The target, an N-acetyltransferase from Enterobacterales: MKIVPYEPQHLLLIKPQPSQESLERTPERAAQLAQYESFTGLIGDRVVAIGGLVELNPIRAYLYLIVTDDIQHQWIQLYRVARRLIGLALNDYIRLETLSAFPEADRWLELIGFQFEGVMRRAGPDGCDAKMYSIVRVDDAVHTISQQ

The starting nanobody: QVQLVESGGGLVQPGGSLRLSCAASGSTSGINIRGWYRQAPGKQRELVAHIYSLGLTKYADSVKGRFTISRDNAKNTVYLQMNSLKPEDTAVYYCNEKRGKFYFGLGGGRDATESWGQGTQVTVSS

Residues are numbered sequentially along each chain, without an antibody numbering scheme. All structures and binding outcomes here came from computation, and none was measured.

The site mixed acidic and hydrophobic patches across the target's strands and helices. In the binder's CDR1, I31 lay against target E37, L53 and Y93. CDR2 stretched from target I3, V4, P5 and E7, past E37, to helical R84 and L85. CDR3 made backbone hydrogen bonds with target Q35 and E55. Each step edited the best design so far, called the reference, and was compared with it.

## Step 1: Positions 31 and 52

With I31L+Y52V, predicted affinity fell, and the starting design remained the reference. Binder I31 had nestled among target E37, L53 and Y93, while Y52 covered target P5 and E37. The variant could not be placed reliably, so its contacts were unknown. Valine may have been too small to replace the ring, but the two edits were not separated.

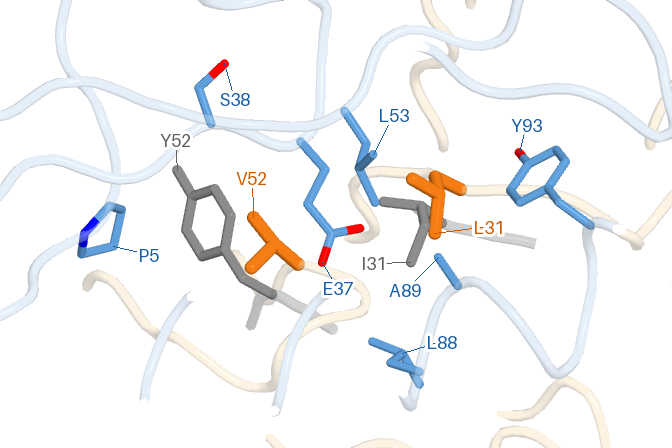
I31L+Y52V near target P5, E37, L53 and Y93, with old side chains in gray, new ones in orange and target residues in blue. Dashes in these pictures mark polar contacts in a single prediction; a bond that most other predictions lack is treated as absent in the text.

## Step 2: Positions 29 and 53

S29G+S53D came out far behind in the prediction and was dropped. Binder S29 had rested against target D92, and S53 had shared a backbone hydrogen bond with target E37. No dependable binding arrangement emerged. Repulsion between the new aspartate and E37 was a plausible cause, though the glycine may also have loosened CDR1.

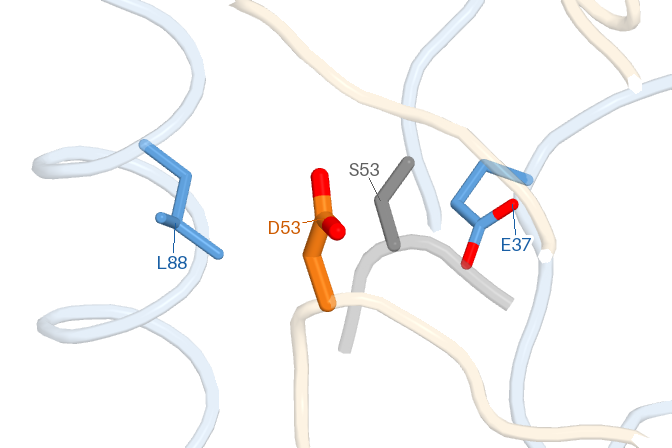
S53D beside target E37 and L88.

## Step 3: Positions 53 and 101

S53L+K101W left predicted affinity about level, and the reference stood. Binder L53 kept the backbone hydrogen bond and added contact with target E37 and L88. Binder W101 still leaned on target E55 but lacked the lysine's salt bridge. A gain at one position may have offset a loss at the other.

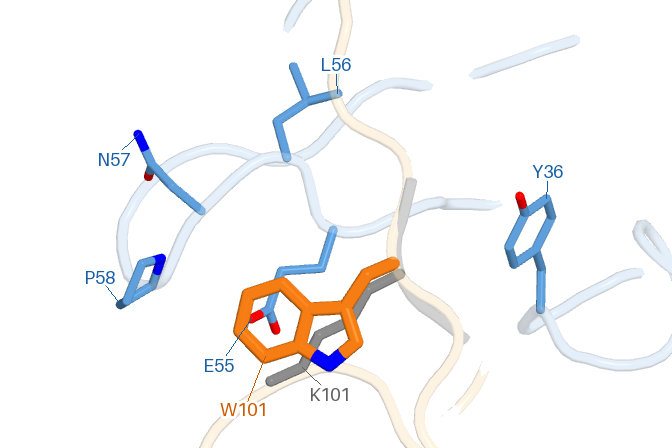
K101W with target Y36, E55, L56 and N57.

## Step 4: Positions 31, 101, 102 and 111

I31R+K101R+F102P+D111E made little difference in the prediction and was not kept. Binder R31 gave up contact with target E37 and L53 for salt bridges to E55 and D92. In CDR3, R101 turned to target Y36, R110 took over its salt bridge to target E55, and the backbone bond to E55 passed from position 102 to Y103. Binder E111 made no lasting contact. The edits seemed to exchange one set of interactions for another of similar worth.

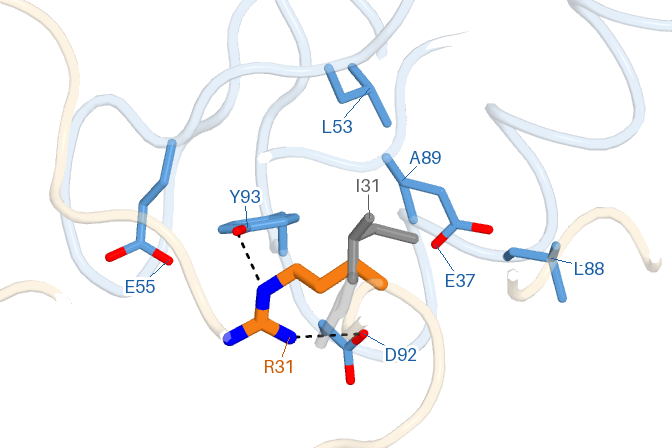
I31R among target E37, L53, E55, D92 and Y93.

## Step 5: Position 52

Y52F was expected to hurt binding, so the tyrosine stayed. The edit removed only the hydroxyl from the ring that had covered target P5 and E37, yet the binder's placement became uncertain. That suggested a role for the hydroxyl, although the contacts showed no hydrogen bond to explain it.

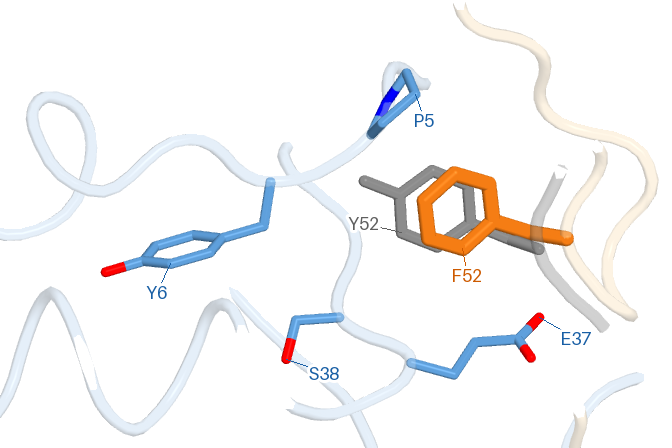
Y52F next to target P5, Y6, E37 and S38.

## Step 6: Positions 56 and 104

The modelled interface deteriorated with L56F+F104L, and both edits were discarded. Binder L56 had fitted against the target strand at I3, V4 and P5, while binder F104 met the target's own L56. The variant gave no trustworthy structure of the complex. Both edits preserved hydrophobicity, so shape was the likelier problem at one position or both.

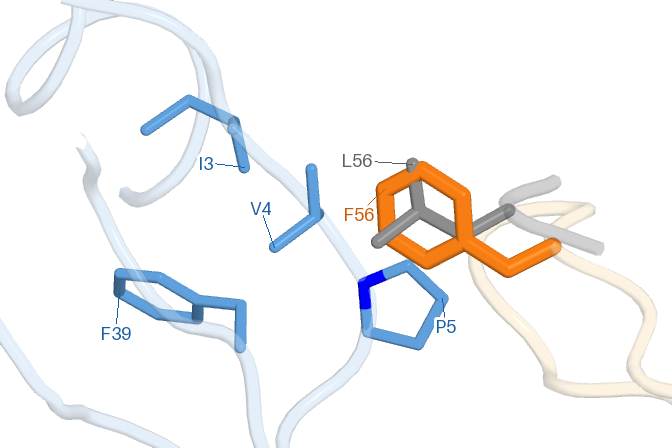
Binder L56F beside target I3, V4, P5 and F39.

## Step 7: Positions 33 and 53

Predicted affinity fell steeply with I33Y+S53E, leaving the reference unchanged. Binder I33 had only grazed target A34 through E37, and S53 had made its backbone bond with E37. The new contacts could not be established. As in step 2, a large loss accompanied an acid at position 53, consistent with repulsion from the target's glutamate.

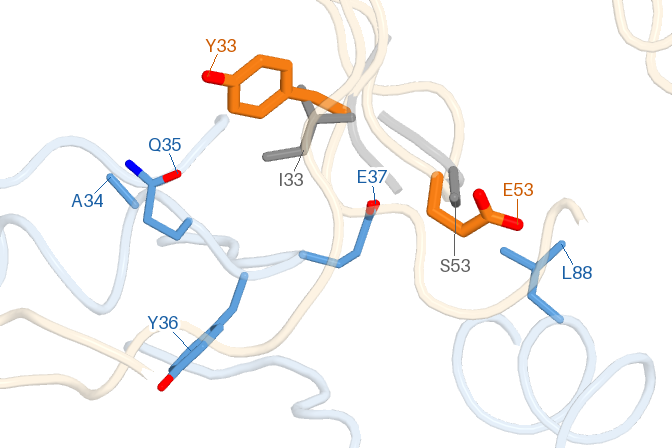
I33Y+S53E laid onto the earlier design's pose, near target A34, Q35, Y36, E37 and L88.

## Step 8: Position 33

I33Y alone came out behind in the prediction and was set aside. The binder found no convincing placement, perhaps because tyrosine was too bulky where isoleucine had just brushed target A34 through E37. The loss was smaller than in step 7, implying that S53E had done additional harm there.

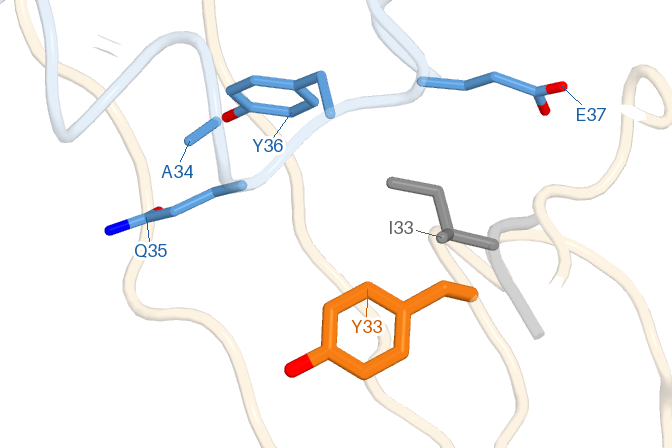
I33Y facing target A34, Q35, Y36 and E37.

## Step 9: Positions 53 and 104

With S53Y+F104M, predicted affinity rose, and the variant became the reference. Binder Y53 retained the backbone bond to target E37 and spread its ring against E37, L85, L88 and A89. It also formed hydrogen bonds with target D92 and the backbone of L88. Binder M104 lost the phenylalanine's contact with target L56, and G30 lost its bond to target D92. The tyrosine, offering both a broad surface and a polar tip, was the likelier source of the gain, though it was not tested alone.

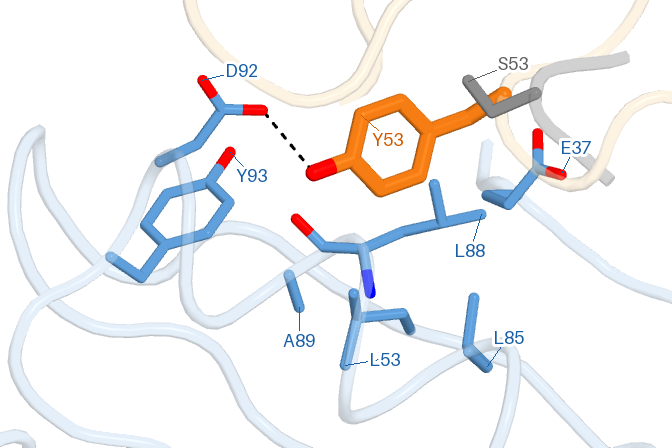
S53Y with target E37, L85, L88, A89 and D92.

## Step 10: Positions 52 and 54

Y52Q+L54V was expected to hurt badly and went no further. Binder Y52 had covered target P5 and E37, while L54 had lain against target R84 and L85 and made backbone bonds with E37 and R84. The new complex was too uncertain to read. Losing the ring and shortening the leucine may have stripped support from either side of binder Y53.

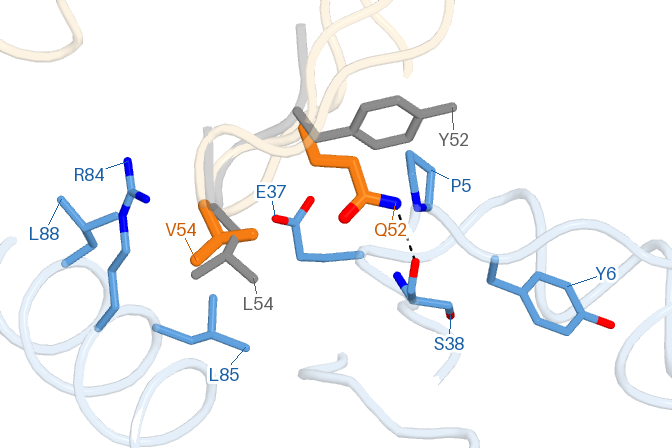
Y52Q+L54V near target P5, E37, R84 and L85.

## Step 11: Position 101

K101R came out ahead in the prediction and was carried forward. Like the lysine, the binder's arginine lay along target E55 and formed a salt bridge with it. The gain belonged to this edit, but the unchanged contacts did not explain it. Arginine's broader charged group may have met the carboxylate more favorably.

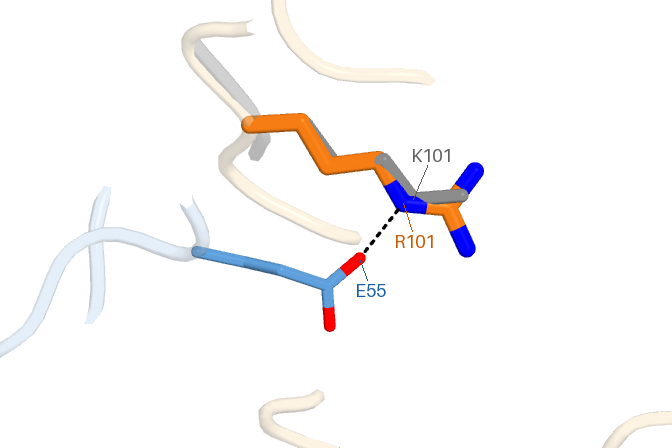
K101R beside target E55.

## Step 12: Positions 110 and 112

The modelled interface improved with R110F+A112V, and both edits entered the reference. Binder R110 had by then held no stable contact, whereas F110 settled against target Q32, Q35 and Y36. V112 kept the alanine's contact with target Q35. Elsewhere, binder K98 gained a hydrogen bond to Q35, and M104 replaced Y103 against target L56. Together, the two nonpolar side chains probably covered the surface around Q35 more fully.

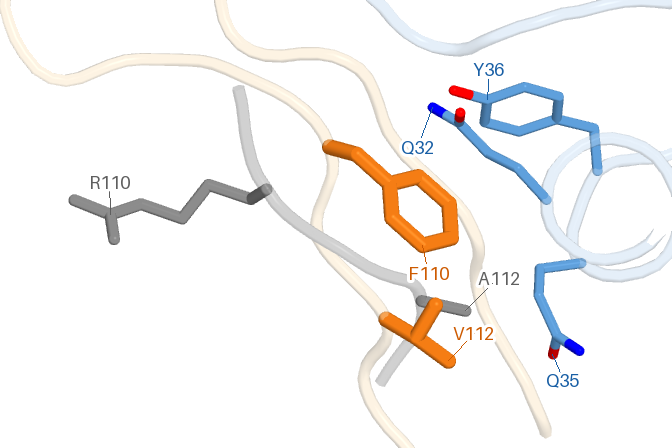
R110F+A112V with target Q32, Q35 and Y36.

## Step 13: Positions 31, 32, 103 and 111

I31L+N32S+Y103N+D111E was expected to help, and all four edits were kept. Binder L31 preserved the contacts with target E37, L53 and Y93, including a backbone bond to Y93, and also reached E55. Like their predecessors, binder S32 and N103 only skimmed the target, and E111 had no steady partner. The contacts pointed to the leucine without isolating it. Its acceptance here also made Y52V the stronger suspect in step 1.

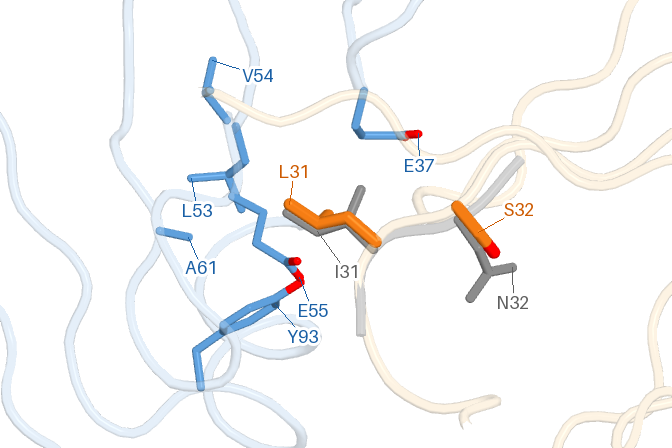
I31L+N32S near target E37, L53, E55 and Y93.

## Step 14: Position 101

Predicted affinity fell with R101N, so the arginine remained. Both side chains touched target E55, and the reference no longer showed a salt bridge there. Binder L31 and Y53 even gained contact with target V54 and D92, respectively, so the contacts did not account for the loss. Removing a positive charge near E55 was one possible explanation.

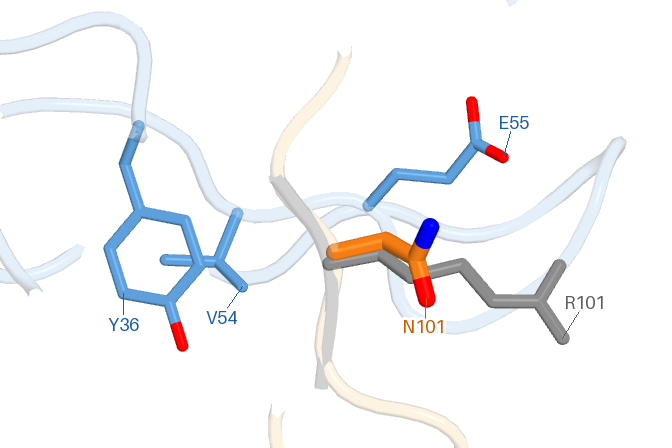
R101N with target Y36, V54 and E55.

## Step 15: Positions 56 and 57

With L56K+T57V, the modelled interface deteriorated sharply, and the reference held. Binder L56 had covered target I3, V4 and P5, while T57 had scarcely reached P5. The variant had no reliable fit to the target. A charged lysine on that hydrophobic patch was the likelier cause, although the valine could have contributed.

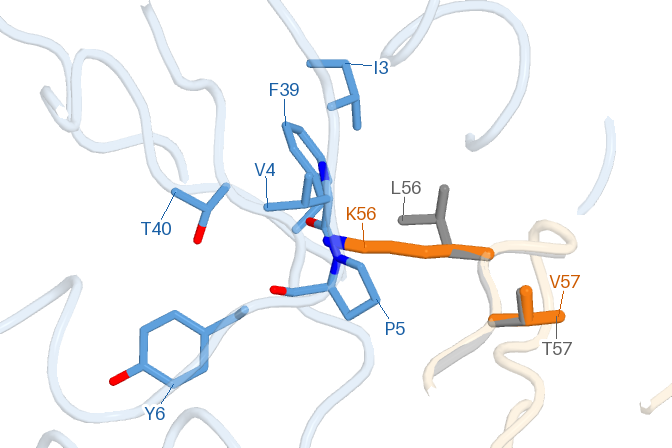
L56K+T57V laid onto the earlier design's pose, near target I3, V4, P5 and F39.

## What the predictions favored

The best design was the reference from step 13: QVQLVESGGGLVQPGGSLRLSCAASGSTSGLSIRGWYRQAPGKQRELVAHIYYLGLTKYADSVKGRFTISRDNAKNTVYLQMNSLKPEDTAVYYCNEKRGRFNMGLGGGFEVTESWGQGTQVTVSS

It carried I31L+N32S+S53Y+K101R+Y103N+F104M+R110F+D111E+A112V and came out far ahead of the start in the prediction, with a confidently modelled interface.

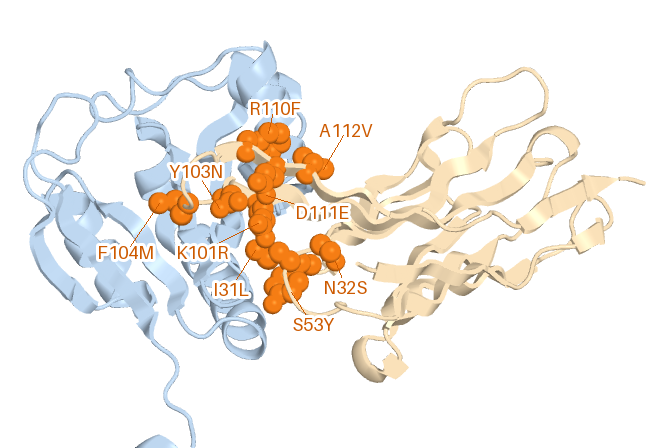
The whole final complex, with the target in pale blue, the binder in pale orange and side chains that differ from the start as orange spheres.

In the binder's CDR2, the predictions favored two tyrosines: Y52 over target P5 and E37, and Y53 reaching from E37 to the helix bearing L85, L88, A89 and D92. Leucines completed that surface, with binder L54 against target V81, R84 and L85, and binder L56 against target I3, V4 and P5. Binder K58 added a salt bridge to target E7. In CDR1, an aliphatic residue at 31 suited the patch around target L53 and Y93, although arginine was tolerated in one combination.

In CDR3, they favored arginine at 101 beside target E55 and the nonpolar pair F110 and V112 around target Q35. Binder G100 and F102 held the loop through backbone bonds to target Q35 and E55, while M104 rested on target L56.

The clearest things to avoid, each tested alone, were phenylalanine at binder position 52, tyrosine at 33 and asparagine at 101. Combined edits also argued against an acid at 53 next to target E37, a shorter side chain at 54, and a charged or aromatic residue at 56. Every design that replaced binder Y52 lost predicted affinity.